# A nanobody against the endonuclease YncB

The target is YncB, a thermonuclease-family endonuclease from Bartonella choladocola, or possibly one domain of it. The site spans helices, strands and loops, mixing hydrophobic side chains with polar and charged ones.

Target sequence: MLCNHKFISSLIISSLALTCAGYAESNAESKTENAIKEENYQAIIEYMDKGKITDRRVYNSSVPYKSGTGISISLPDTQLILYGISSCPSDVLINAYVFKGPCSNAARQYLDTELSISHKLTCRAYLSQANQPYQSVTCQTQSWLLGTEITHNLEDLLVRTGTAYVTRNDKGELLRQDLASSENQARAKKTIIWSPEAAEAWGK

Starting nanobody: QVQLVESGGALVQPGGSLRLSCAASGFILALGLGRWYRQAPGKEREWVAGMIIYDDITSYEDSVKGRFTISRDDARNTVYLQMNSLKPEDTAVYYCNVRTVNNYWGQGTQVTVSS

Backbone model:
């Protein structure tokens, strides 16, 4: 598996390393239906310093964690902001399939859905983010598909669905080059923020 | 108003094939879990096949692996179960399930495999 180290190498390495390593305990004998583990949701923040995980914060809940915005996740004492992606503006209206209304509502629905089916959310942040009311993170979700544990890179998923786009810096460069292919796919499918109505409204 | 409607259940001979359909209305099959369950008379409902809807990752119960295929069609907002090499023990009511923030079920479609 190819791991990309170009941008914010600690955070991106952490995200890709979580994906590449896929190193988690096996929970393969876990549940048949949703009853299991929809009642036990875990979120973990792994804090990175000098390329190493040096601390962890663990959260447990009997209900799914919820979005704050289309690119943020609310925890009891902090907001996790997904690094290098941006949500569509709330004043952009879409009429795409069954979504009608502010583009930001679709983005929140997609993030809430992924959180609701995922028993585990693992995010990485620089250690300097610890104890801040807002923390910049990259995240993975893990869900059970019939005894098989499936991992998603969360920012990649949101970009592929067309509910988020890759942020550009002042020089017009993508903050997350590793997500460029996923954004191009969403653009080609004209999904959500890339639909003709939405793209026209905010200039693509 | 969300609705899942299954169709395609029939009486078939052993070795035959059927394709079940699960059409969603009132929401987009864009994210979440698509699943098929079955319930034979006198038995508990059991999982058969599932997929992560967005990225087409699939998983199957061992007894149907290689014979059944779950898939989706975005244009029709539909999840399918292709069932090949059907056996009498596949006889059941088949239920479609879609999990998003809510857990939606269809009413079931009868599949009967007998000579």
């Amino acid at each position: 598996m190819l791991c990309n180290h170009k941008f914010i190498s600690s955070l991106i390495i952490s995200s890709l390393a979580l994906t590449c390593a896929g190193y988690a305990e096996s929970n393969a004998e876990s549940k048949t239906e949703n009853a299991i583990k929809e009642e036990n949701y875990q979120a973990i923040i792994e804090y990175m310093d000098k390329g190493k995980i040096t601390d962890r914060r663990v959260y447990n809940s009997s209900v799914p964690y919820k979005s704050g915005t289309g690119i943020s996740i609310s925890l009891p004492d902090t907001q996790l902001i997904l690094y290098g992606i941006s949500s569509c503006p709330s004043d952009v209206l879409i009429n795409a399939y069954v979504f009608k209304g502010p583009c930001s509502n679709a983005a929140r629905q997609y993030l809430d859905t992924e959180l609701s089916i995922s028993h585990k959310l693992t995010c990485r942040a620089y250690l300097s983010q610890a104890n801040q009311p807002y923390q910049s993170v990259t995240c993975q979700t893990q869900s059970w598909l019939l005894g098989t544990e499936i991992t998603h890179n969360l920012e990649d998923l949101l970009v592929r669905t067309g509910t988020a786009y890759v942020t550009r810096n002042d020089k017009g460069e993508l903050l997350r080059q590793d997500l460029a292919s996923s954004e191009n796919q969403a653009r080609a499918k004209k999904t959500i923020i890339w639909s003709p109505e939405a793209a026209e409204a905010w200039g693509k | 108003q969300v609705q899942l409607v299954e169709s395609g259940g029939a009486l078939v001979q052993p070795g035959g094939s059927l394709r079940l359909s699960c059409a969603a209305s009132g929401f987009i099959l864009a994210l979440g879990l698509g699943r098929w369950y079955r319930q034979a008379p006198g038995k508990e409902r059991e999982w058969v096949a599932g997929m992560i809807i967005y990225d087409d990752i699939t998983s199957y119960e061992d007894s149907v692996k290689g014979r059944f295929t779950i898939s989706r069609d975005d244009a029709r907002n539909t999840v399918y179960l292709q069932m090949n090499s059907l056996k009498p023990e596949d006889t059941a009511v088949y239920y479609c399930n879609v999990r998003t923030v809510n857990n939606y079920w269809g009413q079931g479609t009868q599949v009967t495999v007998s000579s």

Numbering is sequential along each chain and follows no antibody scheme. All structures and binding effects here are computed estimates that only experiments could confirm. Each variant is built on, and compared with, the best design so far, called the incumbent. Mutations are always in the binder.

## CDR1 and CDR2 across the site

Binder I28 rests on target Y97, V98 and F99, G32 grazes target T113 and I117, and G50 grazes target L145 and L146. Could I28->L, G32->M and G50->V give the binder a tighter hold? No, the predicted hold is far looser. No reliable binding arrangement emerges, so there are no new contacts to read. Side chains may not fit where the glycines were, but the mutations cannot be judged separately.

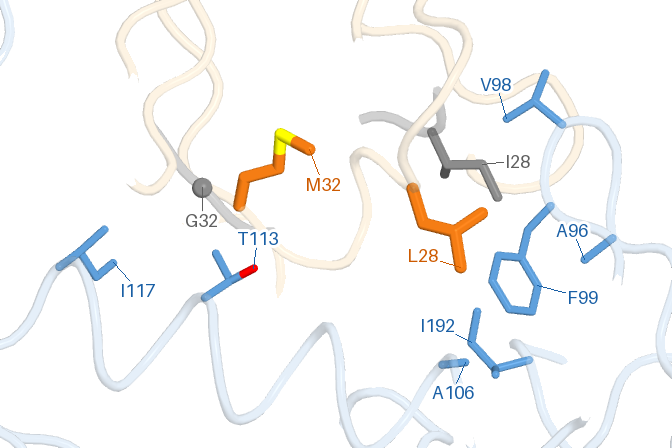
I28->L and G32->M near target V98, F99, T113 and I117, with old side chains gray, new ones orange and target residues blue. The close-ups each come from a single predicted structure, whose polar contacts are dashed; the text follows the consensus of the predictions, so the two can differ.

Binder L33 touches target I117, and S59 touches target L145 and L146. Is the variant with L33->P and S59->V better, worse or the same? The same, by prediction, so the incumbent stays. P33 keeps I117 and V59 adds target T148, but the binder moves and its L31 loses target T113 and L157. Gains and losses may cancel.

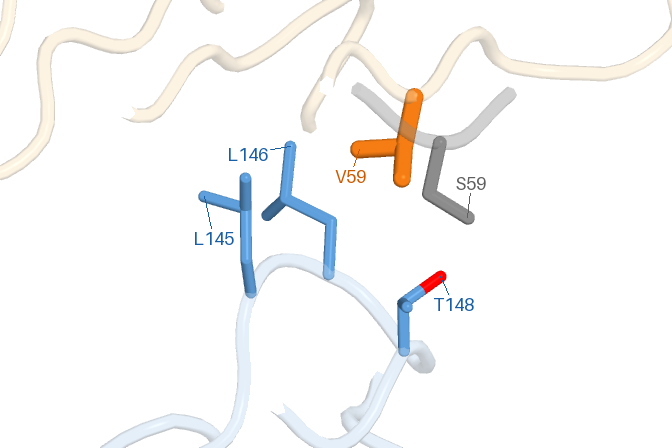
S59->V beside target L145, L146 and T148.

Binder A30 leans on target Y110, and I52 on target I150. What would you expect from A30->G with I52->V? Expect stronger binding, probably; both mutations are carried forward. G30 only brushes Y110, V52 retains I150, and binder D55 packs less against target H152. The contacts do not explain the gain, though smaller residues may let the loops settle more comfortably.

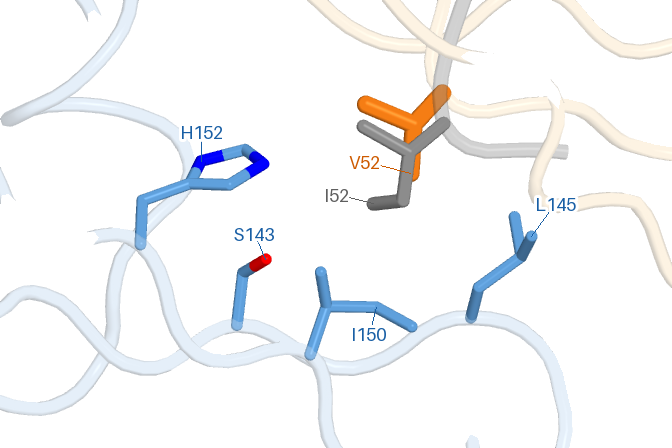
I52->V near target L145, I150 and H152.

Binder Y54 lies against target L157, R160 and T161, while D56 has no lasting target contact. What do Y54->F and D56->G do to binding? They strengthen it in the model, and both join the incumbent. F54 keeps the same partners, G56 stays clear of the target, and binder D55 again nestles against target H152. Shedding a hydroxyl may suit this partly hydrophobic patch, or glycine may ease the CDR2 turn.

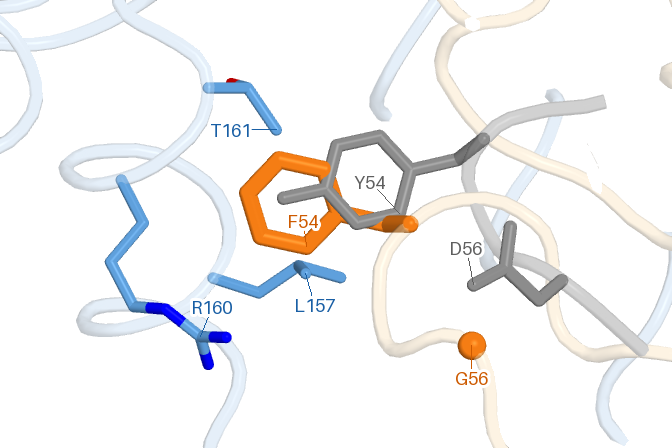
Y54->F and D56->G, with target L157, R160 and T161.

## The CDR2 tip and the flanks of CDR1

Binder G26 skims target V98. D55 touches and hydrogen-bonds to target H152, and now forms a salt bridge with target R160. Which better describes the variant with G26->N and D55->F, a stronger binder or a weaker one? A weaker one, as computed. N26 finds no stable partner. F55 meets H152, R160 and target L157, while the binder shifts and its F54 loses L157. The ring probably cannot repay the loss of aspartate's polar bonds.

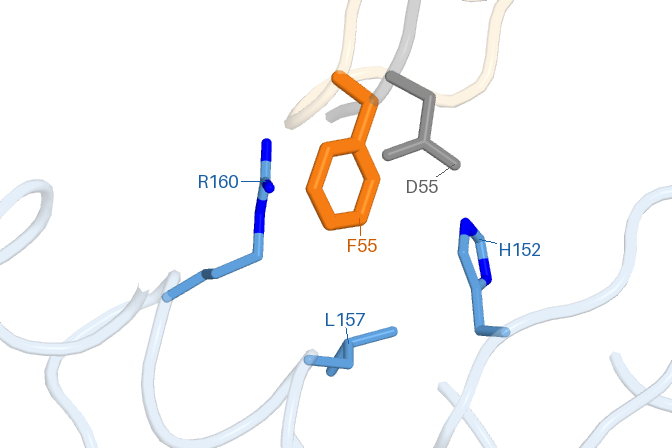
D55->F among target H152, L157 and R160.

Binder F27 has only a glancing contact with target V98, and L33 sits on target I117. Could F27->I with L33->Y tighten the hold? No, the modelled hold is much looser. I27 drifts free of the target, while Y33 touches target I117 and L145 and hydrogen-bonds to target E114. The binder moves, and its W47 and S59 lose interactions with L145. The tyrosine may displace it, or F27 may be needed to shape CDR1.

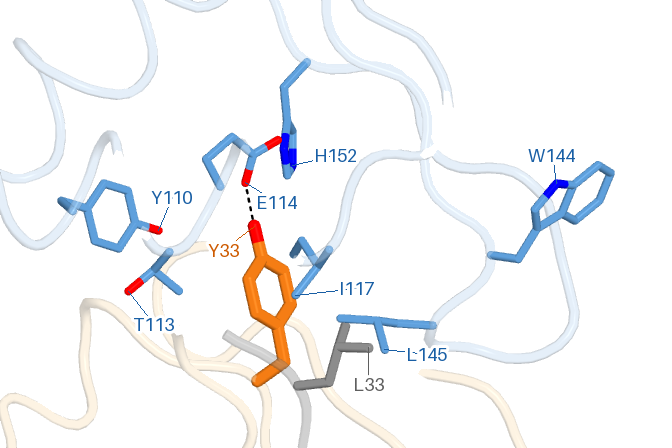
L33->Y near target E114, I117 and L145.

Binder D55 pairs with target H152 and R160, and N103 in CDR3 has no regular partner. How does the variant with D55->H and N103->Y compare with the incumbent? It is predicted to be worse. H55 preserves the hydrogen bond to H152 but not the salt bridge, and Y103 just reaches target E33 as the binder repositions. This suggests that the negative charge at 55 matters beyond hydrogen bonding.

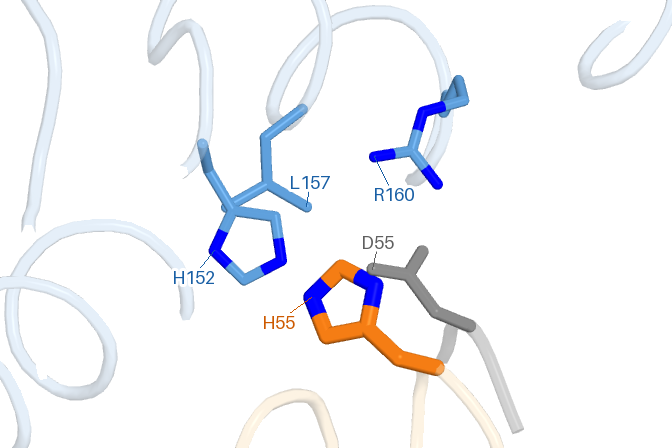
D55->H with target H152, L157 and R160.

## The target's strands and central helix

Binder G30 brushes target Y110. S59 hydrogen-bonds to target T148 and the backbone of target L145 and L146, and R99 to target Y41 and the backbone of target S116. What would you expect if G30->Q, S59->D and R99->S were applied? Expect much weaker binding, most likely. Q30 lies against Y110 and D59 bonds to target G147 and T148 in a shifted complex, but S99 merely grazes target I117. Losing arginine's long reach is a plausible cause, as is placing a charge beside the leucines.

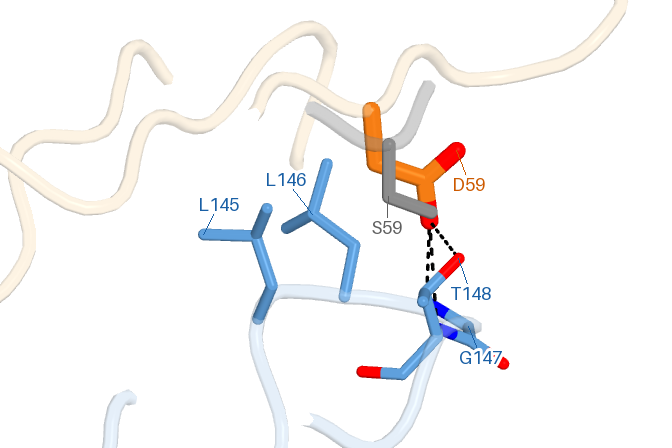
S59->D beside target L145, L146, G147 and T148.

Binder F27 lightly touches target V98, R35 has no consistent contact, and G50 skims target L145 and L146. What do F27->D, R35->H and G50->A do to binding? They weaken it greatly in the prediction. D27 presses on V98 and A50 on both leucines, while H35 stays unengaged. Yet the binder moves, its I28 losing V98 and its W47 losing L145. Even a methyl at 50 may act as a wedge, though replacing F27 could also be costly.

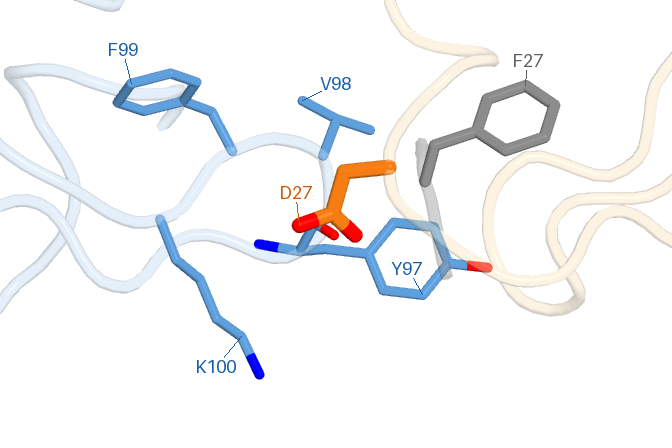
F27->D near target Y97, V98 and F99.

Binder G50 lies just within reach of target L145 and L146, and F54 covers target L157, R160 and T161. Is the variant with G50->I and F54->D a stronger binder or a weaker one? A far weaker one, by prediction. I50 contacts both leucines, and D54 keeps L157 and gains a salt bridge with R160. However, the binder is displaced and its V52 leaves target I150. Crowding at 50 and losing the ring at 54 probably outweigh the charge pairing.

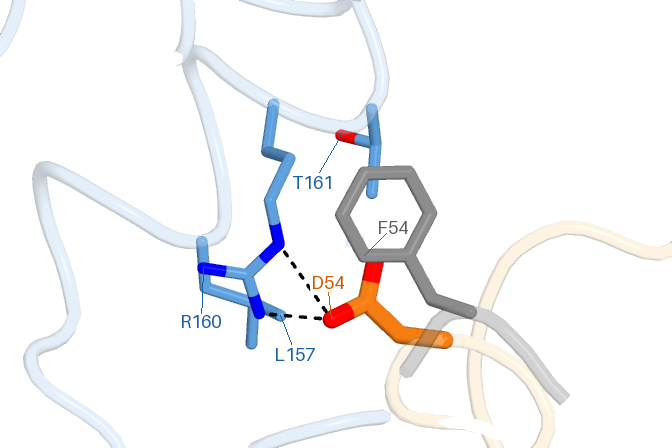
F54->D facing target L157, R160 and T161.

Binder L33 rests on target I117, and S59 hydrogen-bonds along target L145, L146 and T148. Could L33->Y with S59->M give a tighter hold? No, the computed hold stays similar, and the incumbent stands. In an altered fit, Y33 touches target I117, S143, W144 and L145, hydrogen-bonding to S143, while M59 trades serine's hydrogen bonds for packing. Tyrosine at 33 can evidently be accommodated, so its earlier showing may reflect F27->I, or methionine may compensate here.

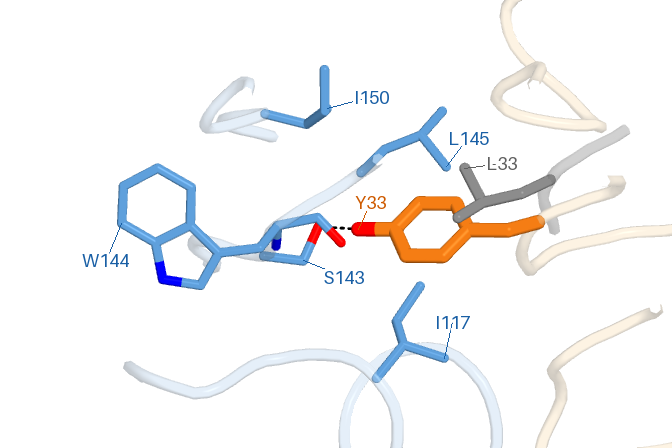
L33->Y among target I117, S143, W144 and L145.

Binder L31 reaches target Y110, L157 and T161, and L33 meets target I117. Is the variant with L31->P and L33->I better, worse or the same? Worse, the model says. P31 touches only target Y110 and T113, and I33 swaps I117 for target L145. Proline is probably too short to bridge the helices as leucine does.

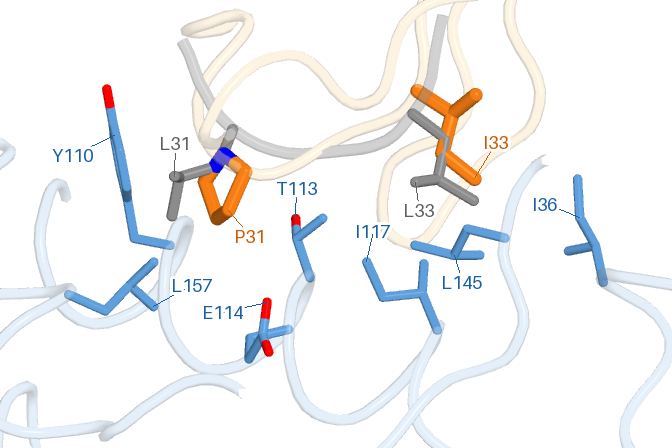
L31->P and L33->I near target Y110, T113, I117, L145 and L157.

## The patch around target R160

Binder F54 lies across target L157, R160 and T161, and D55 bonds to target H152 and R160. What would you expect from F54->Y with D55->F? Expect far weaker binding, probably. The binder shifts, and Y54 hydrogen-bonds to the R160 backbone but loses L157. F55 touches H152 and L157 without polar bonds. Once again, removing the aspartate is a likely contributor.

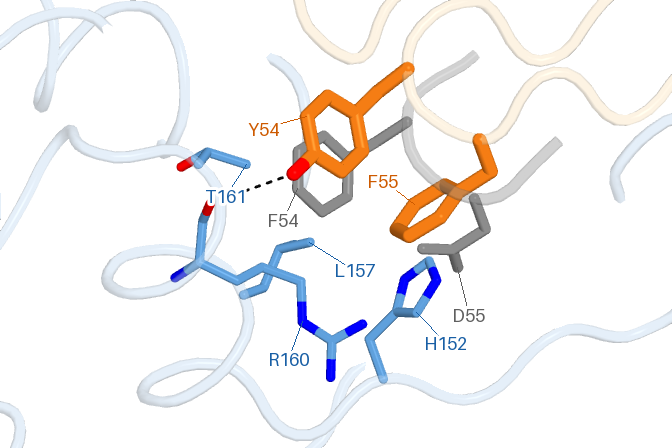
F54->Y and D55->F with target H152, L157, R160 and T161.

Binder F27 grazes target V98, and F54 spans target L157, R160 and T161. T100 touches target T113 and bonds through its backbone to target S116. What do F27->R, F54->I and T100->I do to binding? They are predicted to weaken it. In a rearranged complex, R27 hydrogen-bonds to target Y97, K189 and K190, and I100 touches V98 and bonds through its backbone to T113. I54 keeps only R160, and binder L31 and L33 lose target L157 and I117. The new bonds seem not to offset that lost hydrophobic packing.

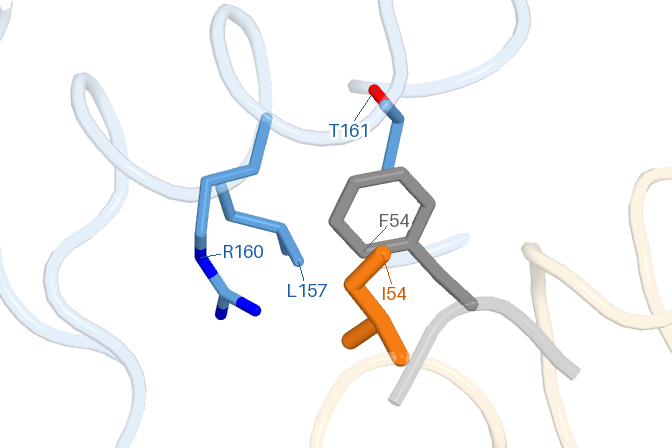
F54->I beside target L157, R160 and T161.

## The framework face and the target's leucine pair

Neither binder R35 nor N103 holds a steady target contact. Does R35->H with N103->K make a stronger binder or a weaker one? Neither; predicted binding is equivalent, and the incumbent remains. H35 meets target T32 and K103 forms a salt bridge with target E29, while the binder shifts and its L33 leaves target I117. A salt bridge at the rim may earn little because water competes for both charges.

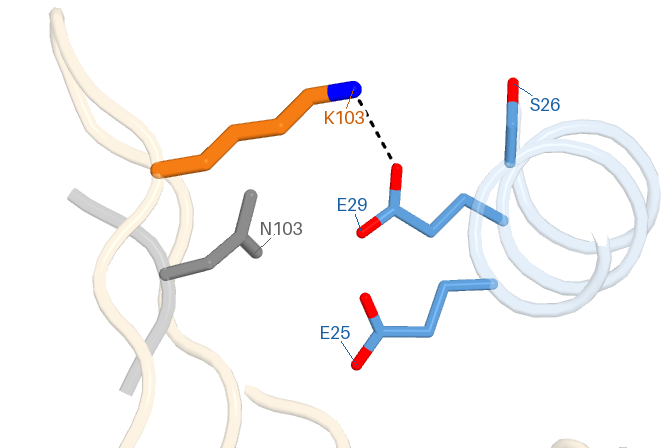
N103->K near target E25, S26 and E29.

Binder G26 skims target V98, R35 lacks a partner, and S59 hydrogen-bonds to target L145, L146 and T148. Could G26->S, R35->K and S59->Q tighten the hold? Yes, the predicted hold is tighter, and all three are carried forward. S26 still only skims V98, but K35 lies against L146, and Q59 covers both leucines and T148 while hydrogen-bonding to T148. Framework Y37 and W47 also engage target E33 and K31, respectively. Long side chains with polar tips may suit this surface, although no single mutation can be credited.

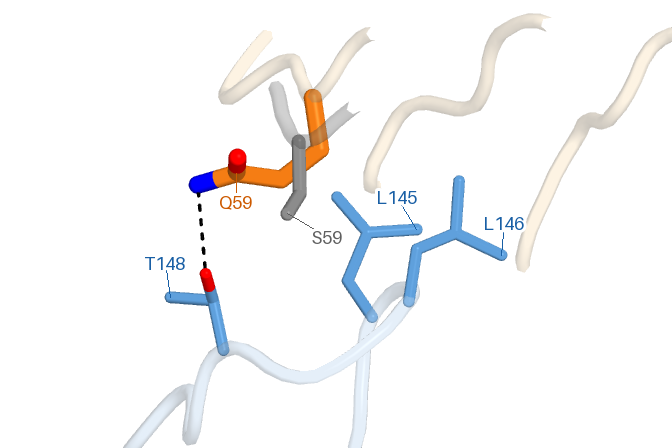
S59->Q against target L145, L146 and T148.

Binder F54 contacts target L157, R160 and T161, and Q59 contacts target L145, L146 and T148. Is the variant restoring the starting residues, F54->Y and Q59->S, better, worse or the same? Worse, as computed. Y54 keeps its neighbors and adds a hydrogen bond to the R160 backbone, while S59 bonds to the L146 backbone but loses T148. The hydroxyl's bond may not repay its removal from water, or glutamine's reach may be missed.

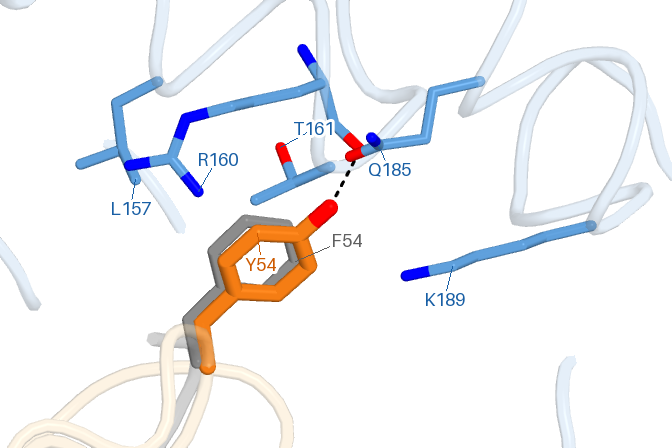
F54->Y near target L157, R160 and T161.

## What YncB wants from a binder

The best design carries G26->S, A30->G, R35->K, I52->V, Y54->F, D56->G and S59->Q. It is predicted to bind far better than the start, with a confidently modelled interface.

Final nanobody: QVQLVESGGALVQPGGSLRLSCAASSFILGLGLGKWYRQAPGKEREWVAGMVIFDGITQYEDSVKGRFTISRDDARNTVYLQMNSLKPEDTAVYYCNVRTVNNYWGQGTQVTVSS

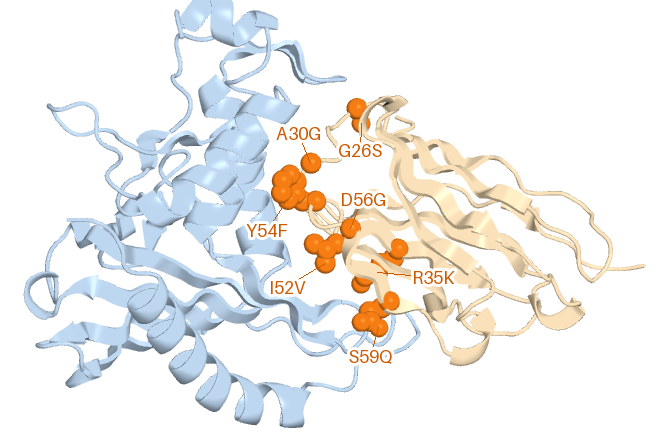
The whole final complex, with the target pale blue, the binder pale orange and side chains that differ from the start as orange spheres.

Every variant combines mutations, so preferences at single positions are inferences. The predictions favor hydrophobic coverage of the helices: binder L31 across target Y110, T113, L157 and T161, L33 on I117, and F54 over L157, R160 and T161. On the strands, they favor binder I28 against target F99, and compact V52 with I57 against target I150.

Around this packing, they favor well-placed polar groups: binder D55 pairing with target H152 and R160, and R99 reaching target Y41 and S116. Near the target's L145 and L146, long, polar-tipped K35 and Q59 fare well, though uncharged valine or methionine at 59 appears tolerable.

The predictions favor glycine at binder positions 30 and 56, and argue against adding a side chain at 50, removing the charge at 55, or replacing F27 or F54. Above all, they discourage extra contacts that come at the price of unseating the hydrophobic packing already in place.